# Substitutions in a minibinder against a GNAT family acetyltransferase

Target, a GNAT family acetyltransferase: MRATERPTFESEASKVIYEYVERHGTAKRNVLLDVAPVPSDEFRTELDRLKSRGYLEEDGGTLQLALDVGTIEEHDTDAGIVTIRPGRQRDFEGLIDAIRDVTSEETYVVAETIAEQLLYDEAVTRHNRVESRVFFVATLGEEVVGWTHLDLPQVSRIRETAQQTVGVKEDYRGAGIGSLLLRRGLDWAEANGFRKVYNSVPMTNDRALEFLGDHDWETEAIRRDHYTIGDEHVDEVMMAYRF

Starting binder: MKKEEVEEFLKYLKFLAEEFKKYPDLDPEVVEDIIEAIEEDPEKMEDYLETYDELVLMYLEYRKKWIRENR

Structure prediction before any mutation:
Amino acid sequence: MRATERPTFESEASKVIYEYVERHGTAKRNVLLDVAPVPSDEFRTELDRLKSRGYLEEDGGTLQLALDVGTIEEHDTDAGIVTIRPGRQRDFEGLIDAIRDVTSEETYVVAETIAEQLLYDEAVTRHNRVESRVFFVATLGEEVVGWTHLDLPQVSRIRETAQQTVGVKEDYRGAGIGSLLLRRGLDWAEANGFRKVYNSVPMTNDRALEFLGDHDWETEAIRRDHYTIGDEHVDEVMMAYRF
Amino acid sequence: MKKEEVEEFLKYLKFLAEEFKKYPDLDPEVVEDIIEAIEEDPEKMEDYLETYDELVLMYLEYRKKWIRENR
């Protein structure tokens, strides 16, 4: 399923099954059977319909969302062999750790917000009738050392525009991992029909502004005194990349 | 106006109304009134397309703020 495609359901059972998986990140088949408001033969039919439509995928009796998020990449870097891949539910704790490492710096307000949203949602991937959210992770061995995520509202007038955020743990910066993550998210966005990607950055975050500028992102708008960081009001810089 | 397009739009509105119910300061009646208006007169769907988009954007911004303030 494409991230710009709004999910639609022909039955209440399909809706309940899909929304349970979407809300929990993954679900066992037998758990879904228990929550579905239908007998087991009808459940099987509805689940097969969701899979055939490309909404859900099943591996070993476990269901997850079937978004078209691409493949696994390996890159040889000064930090070692870095894997860039779609974020999955198993990455939840590693994502929280990476985001919190990055937000120990006072000027990364957007990354703080996503950690809170992940903790509230408990699901890494979101895809419903009002929003879509996908993660890509950078791993070194089993450790999540960085991420990017893309958020889009499911609204007709801005469906081709997404927000992208990138972060890399402090100890792993300077090896090009942020650039790999940024490019992976941009390539995914282009492949999914987006025309523009943006990010909101505090004016005081010189590293983020320079990083995005070095990757051909441009300032699109400035919103004065948009943030309160410490005891100061800080402007928001809206950076954008157009395909 | 195609009946299928109106029915699909009503499903989007119904989903949004259910999302509003999850938060104490969101009023699902705002969305439910739109649903009722379109159910009584399907030609009104076009009048609410822009309003729906605005409600979704407002909902997403409110939820981000609510989560930040209530963790």

The structures and binding changes all came from a computer model's assessment of each variant, and none was measured.

## Round 1

Together, p.Glu50Gln and p.Leu57Ala lowered predicted affinity. In the binder's third helix, Glu50 had formed a salt bridge with target Arg157, and Leu57 had rested against target Pro153 and Ile158. The variant could not be placed reliably. Losing the charge, the hydrophobic bulk or both may have been responsible.

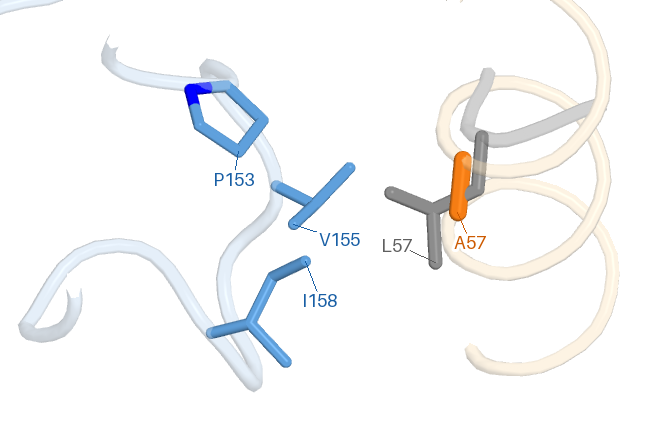
The p.Leu57Ala site with target Pro153, Val155 and Ile158, showing the old side chain in gray, the new in orange and target residues in blue. The close-ups each come from a single predicted structure, whose polar contacts are dashed; only those that persist from model to model count as bonds in the text.

## Round 2

With p.Glu8Tyr, predicted binding was much weaker. Glu8, in the binder's first helix, had lain against target Thr8. No dependable pose emerged, but a bulky, neutral ring may have suited this spot less than a flexible acid.

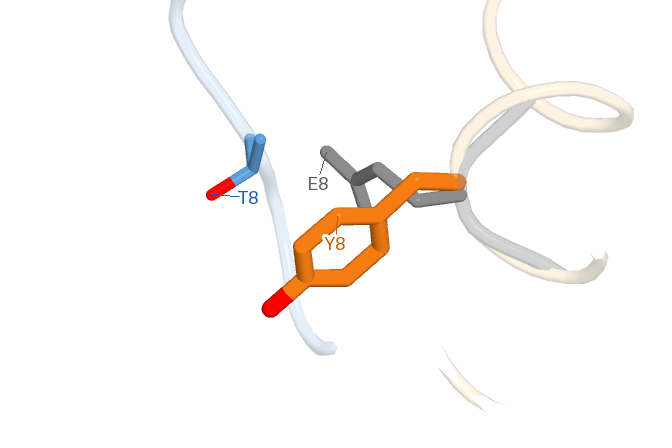
The p.Glu8Tyr variant overlaid on the parent's pose, beside target Thr8.

## Round 3

The pair p.Lys14Arg and p.Phe15Tyr outperformed the parent in silico and was carried forward. Both lay in the binder's first helix, where neither residue at position 14 touched the target consistently. Tyr15 packed against target Asn128, Arg129 and Val130, just as phenylalanine had. Its hydroxyl may have suited that partly polar loop, but the contacts did not explain the gain, and neither substitution was tested alone.

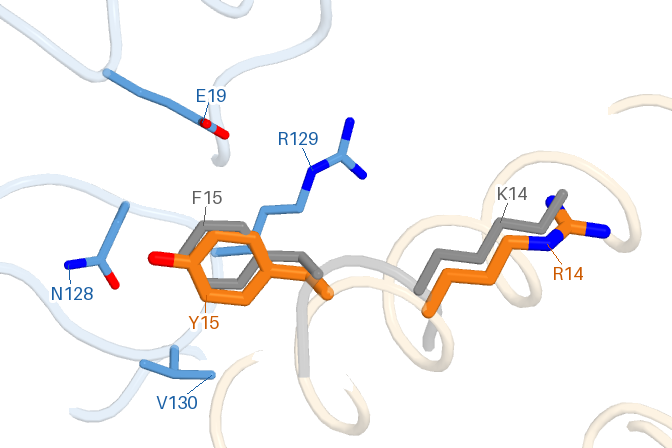
The p.Phe15Tyr and p.Lys14Arg substitutions with target Glu19, Asn128, Arg129 and Val130.

## Round 4

The modelled interface deteriorated sharply with p.Tyr52Ser, which was discarded. Tyr52, in the binder's third helix, had only grazed target Arg129 and Gln154, too little to explain the loss or the variant's uncertain placement. The ring may have supported the binder's own fold.

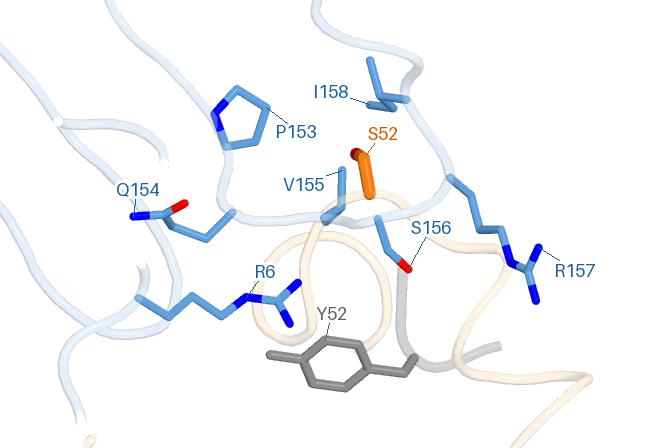
The p.Tyr52Ser variant overlaid on the parent's pose, with target Arg6 and Pro153 through Ile158.

## Round 5

Predicted affinity was far lower for p.Leu57Val. Whereas leucine had packed against target Pro153 and Ile158, the shorter valine merely brushed target Val155 and Ile158. Binder Asp53 also stopped packing against target Arg157, and binder Arg63 approached the like-charged target Arg133. This hydrophobic patch seemed to need leucine's reach, consistent with the alanine result in round 1.

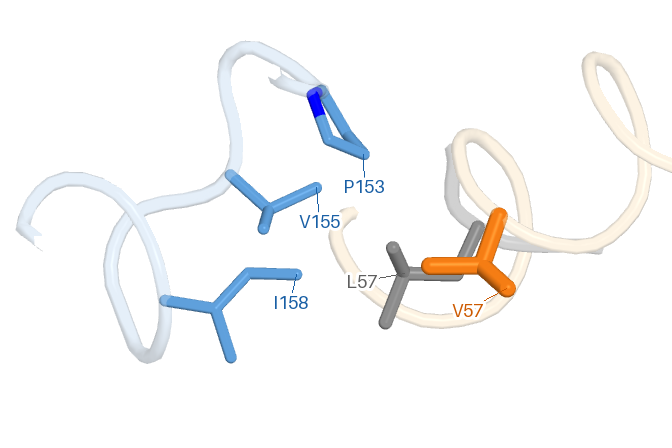
The p.Leu57Val site with target Pro153, Val155 and Ile158.

## Round 6

The p.Tyr15Glu variant badly underperformed the parent in silico. The binder's ring had covered target Asn128, Arg129 and Val130, and without it no convincing complex was found. Although an acid could in principle pair with that arginine, broad aromatic packing apparently mattered more here.

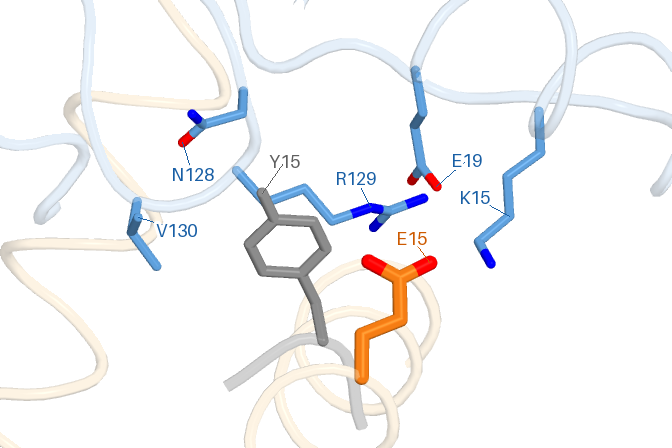
The p.Tyr15Glu variant overlaid on the parent's pose, with target Lys15, Glu19, Asn128, Arg129 and Val130.

## Round 7

Predicted binding became much weaker with p.Ile67Thr. Near the end of the binder's third helix, isoleucine had packed against Glu116, Gln117 and Tyr120 on a target helix. Threonine lost the Gln117 contact, the binder shifted, and its Tyr59 left target Val130. The smaller, more polar side chain probably anchored this end less well.

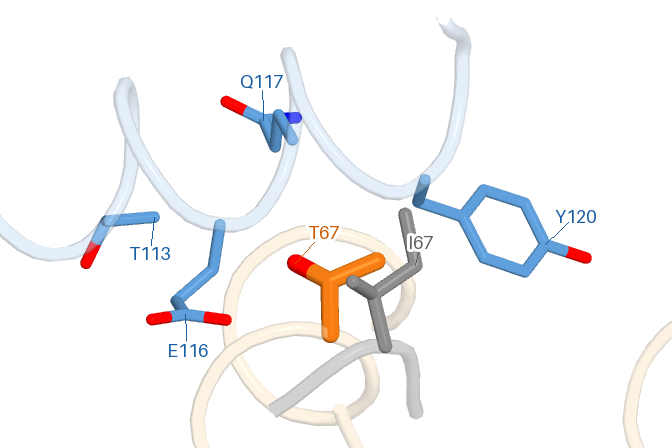
The p.Ile67Thr site with target Thr113, Glu116, Gln117 and Tyr120.

## Round 8

With p.Arg68Tyr, the modelled interface deteriorated. Arg68, in the binder's third helix, had hydrogen-bonded to target Thr113 and leaned on target Glu116, whereas tyrosine only packed against Thr113.

The binder moved. Its Glu46 gained salt bridges to target Lys15 and Arg129, and its Leu49 met target Val130. However, binder Tyr12 left target Arg6 and Arg129, and binder Tyr15 left target Asn128. The new contacts apparently did not repay those losses.

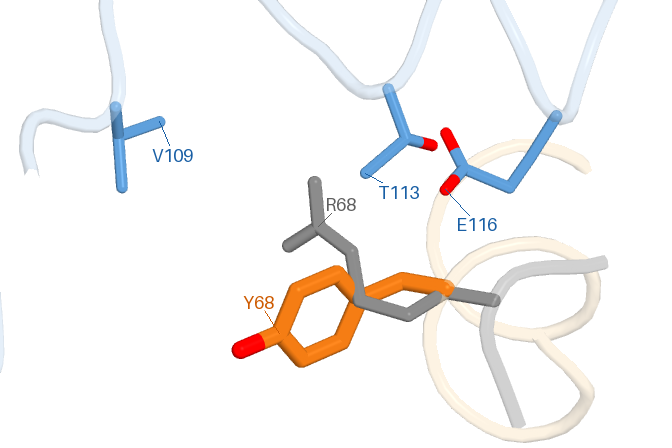
The p.Arg68Tyr site with target Val109, Thr113 and Glu116.

## Round 9

Combining p.Tyr15Gln with p.Tyr23Trp gave far lower predicted affinity. Binder Tyr15 had packed on target Asn128, Arg129 and Val130, while Tyr23, in a binder loop, had only skimmed target Tyr120. The variant had no trustworthy pose. Losing the ring at position 15 would fit round 6, though the larger tryptophan could also have contributed.

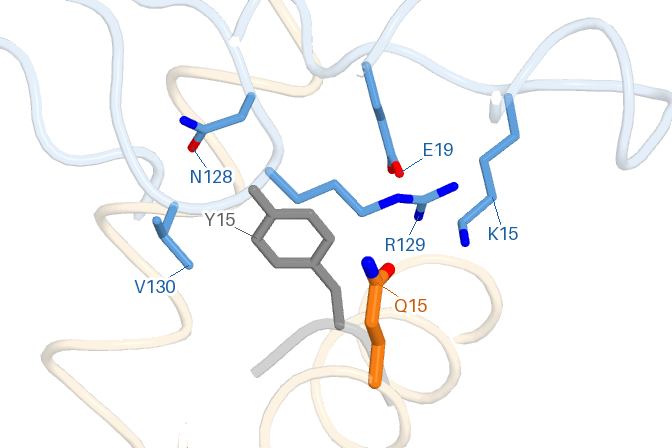
The p.Tyr15Gln site overlaid on the parent's pose, with target Lys15, Glu19, Asn128, Arg129 and Val130.

## Round 10

The pair p.Tyr59Arg and p.Ile67Tyr underperformed by a wide margin in silico, leaving the binder's position unresolved. In its third helix, Tyr59 had contacted target Val130, and Ile67 target Glu116, Gln117 and Tyr120. Arginine may have been a poor partner for valine, or tyrosine too large for isoleucine's place; the effects could not be separated.

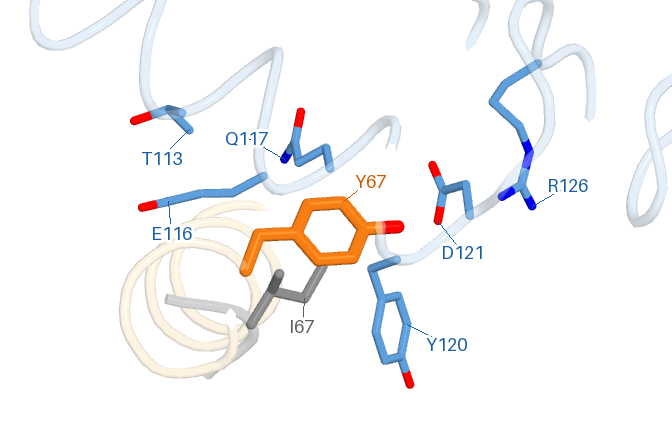
The p.Ile67Tyr site overlaid on the parent's pose, with target Thr113, Glu116, Gln117, Tyr120, Asp121 and Arg126.

## Round 11

Predicted binding was far weaker with p.Lys11Met and p.Asp53Pro. Binder Lys11 had lightly touched target Phe9 and Arg129. Binder Asp53 had packed on target Val155 and Arg157 and hydrogen-bonded to the backbone of target Ser156 and Arg157. No reliable complex was obtained. Proline cannot reproduce those bonds and tends to distort helices, making it the likelier cause, although it was not tested alone.

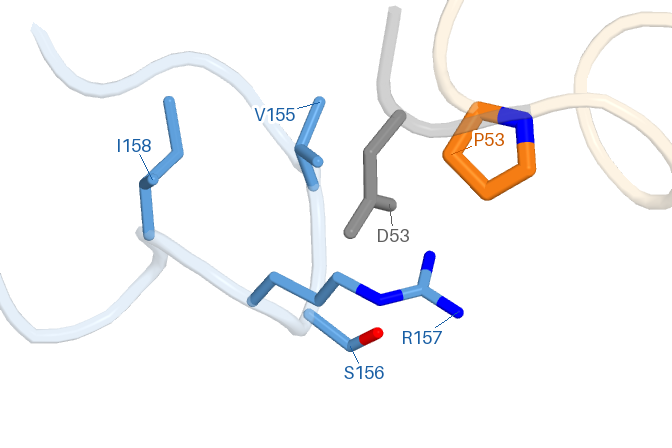
The p.Asp53Pro site with target Val155, Ser156, Arg157 and Ile158.

## Round 12

The modelled interface improved with p.Lys11Glu, and this variant became the parent. In the binder's first helix, lysine had grazed target Phe9 and Arg129; glutamate grazed target Lys15 and Arg129. Binder Tyr15 gained a hydrogen bond to target Asn128, while binder Asp53 lost one to the backbone of target Ser156. Reversing the charge probably turned repulsion from this basic surface into attraction.

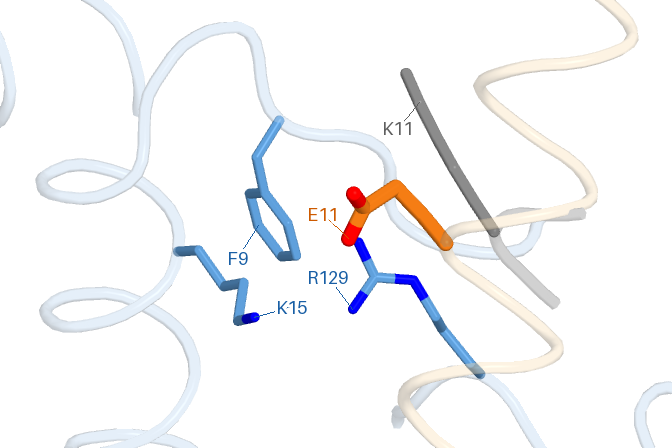
The p.Lys11Glu site with target Phe9, Lys15 and Arg129.

## Round 13

Predicted affinity hardly changed with p.Tyr12Ile, so the parent stayed. Isoleucine, in the binder's first helix, packed against target Arg6 and Arg129 as tyrosine had, suggesting that the ring was dispensable. Binder Lys64 and Arg68 gained contacts with target Thr113 and Glu116, respectively, while binder Tyr23 lost its hydrogen bond to target Tyr120.

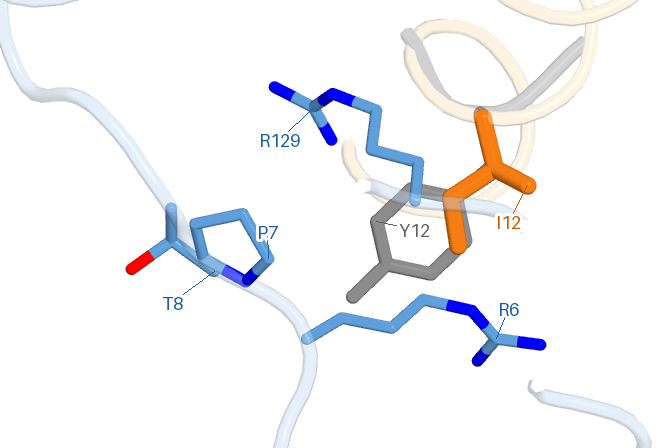
The p.Tyr12Ile site with target Arg6, Pro7, Thr8 and Arg129.

## Round 14

Together, p.Tyr12Glu and p.Tyr23Gly performed about as well as the parent in silico and were not kept. Binder Glu12 gave up packing on target Arg129 but formed a salt bridge with target Arg6, and binder Glu8 paired with Arg129. Gly23 could not keep tyrosine's hydrogen bond to target Tyr120. Binder Tyr59 also left target Val130, and binder Arg63 lost its salt bridge to target Asp121. Gains and losses may have cancelled.

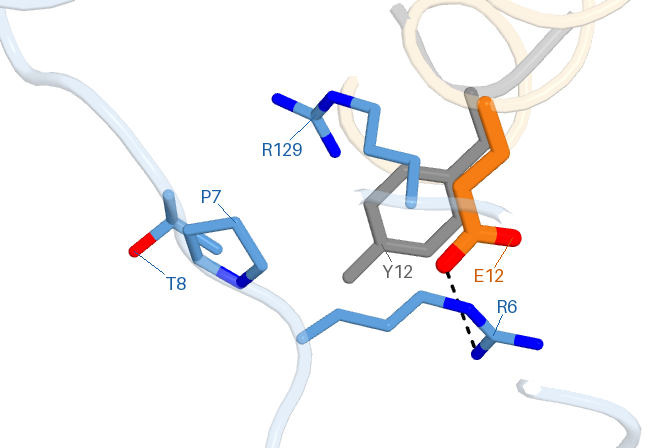
The p.Tyr12Glu site with target Arg6, Pro7, Thr8 and Arg129.

## Round 15

With p.Lys22Ile, predicted binding weakened greatly and no credible pose remained. Lys22, in the binder's first helix, had sat near the like-charged target Arg23, so removing its charge might have seemed helpful. The contacts did not explain the result.

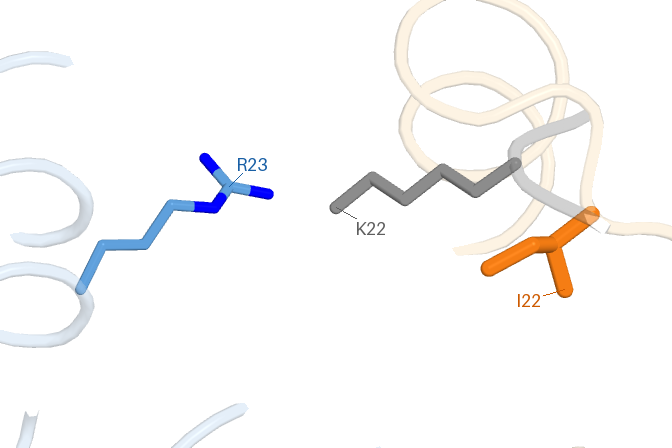
The p.Lys22Ile variant overlaid on the parent's pose, beside target Arg23.

## Round 16

The modelled interface deteriorated severely with p.Tyr12Lys. The binder's tyrosine had lain against target Arg6 and Arg129, and the variant could not be positioned with confidence. Since isoleucine and glutamate had been tolerated, repulsion between lysine and the two arginines was the likely reason.

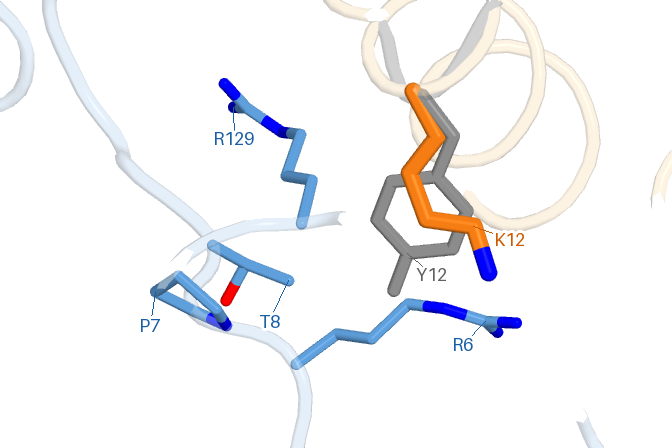
The p.Tyr12Lys variant overlaid on the parent's pose, with target Arg6, Pro7, Thr8 and Arg129.

## Round 17

Predicted affinity was much higher with p.Tyr12Asn, which was kept. Binder Asn12 retained the packing on target Arg6 and replaced tyrosine's packing on target Arg129 with a hydrogen bond. Binder Glu8 gained a salt bridge to that same Arg129. A compact, neutral amide may have let both residues engage the arginine; the bridge had also appeared in round 14 without a net gain.

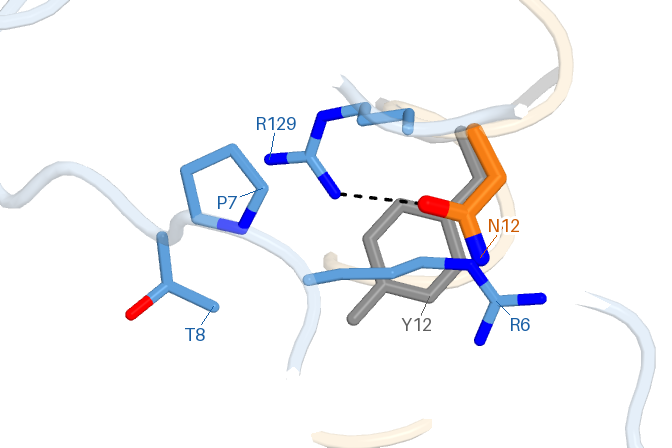
The p.Tyr12Asn site with target Arg6, Pro7, Thr8 and Arg129.

## The final design

The round 17 variant was best overall, carrying p.Lys11Glu, p.Tyr12Asn, p.Lys14Arg and p.Phe15Tyr. Its interface was confidently modelled, and its predicted binding was far stronger than the starting binder's.

Final binder: MKKEEVEEFLENLRYLAEEFKKYPDLDPEVVEDIIEAIEEDPEKMEDYLETYDELVLMYLEYRKKWIRENR

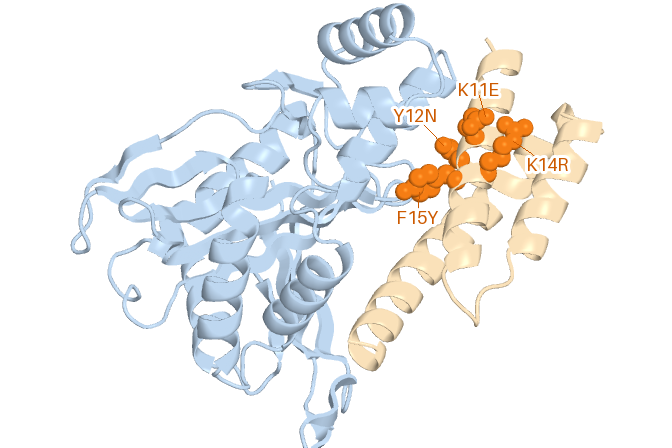
The final complex, with the target pale blue, the binder pale orange and side chains differing from the start as orange spheres.

## What the predictions favored

On the binder's first helix, the predictions favored acidic and neutral polar groups facing the target's basic surface. Binder Glu8 paired with target Arg129, Glu11 with target Lys15, and Asn12 hydrogen-bonded to Arg129. Position 15 did best with an aromatic ring over target Asn128, Arg129 and Val130.

On the third helix, they favored keeping Asp53 against target Ser156 and Arg157, and a full-sized leucine at 57 against target Pro153, Val155 and Ile158. Binder Val56, Leu60 and Trp66 added packing but were never varied. The far end did best with hydrophobic Ile67 against target Glu116, Gln117 and Tyr120, and with Arg68 beside it.

The predictions disfavored lysine at binder positions 11 and 12, tyrosine at 8 or 68, smaller side chains at 57 or 67, and probably proline at 53. They also warned against replacing binder Tyr52 or Lys22 merely because its contacts looked sparse or unfavorable.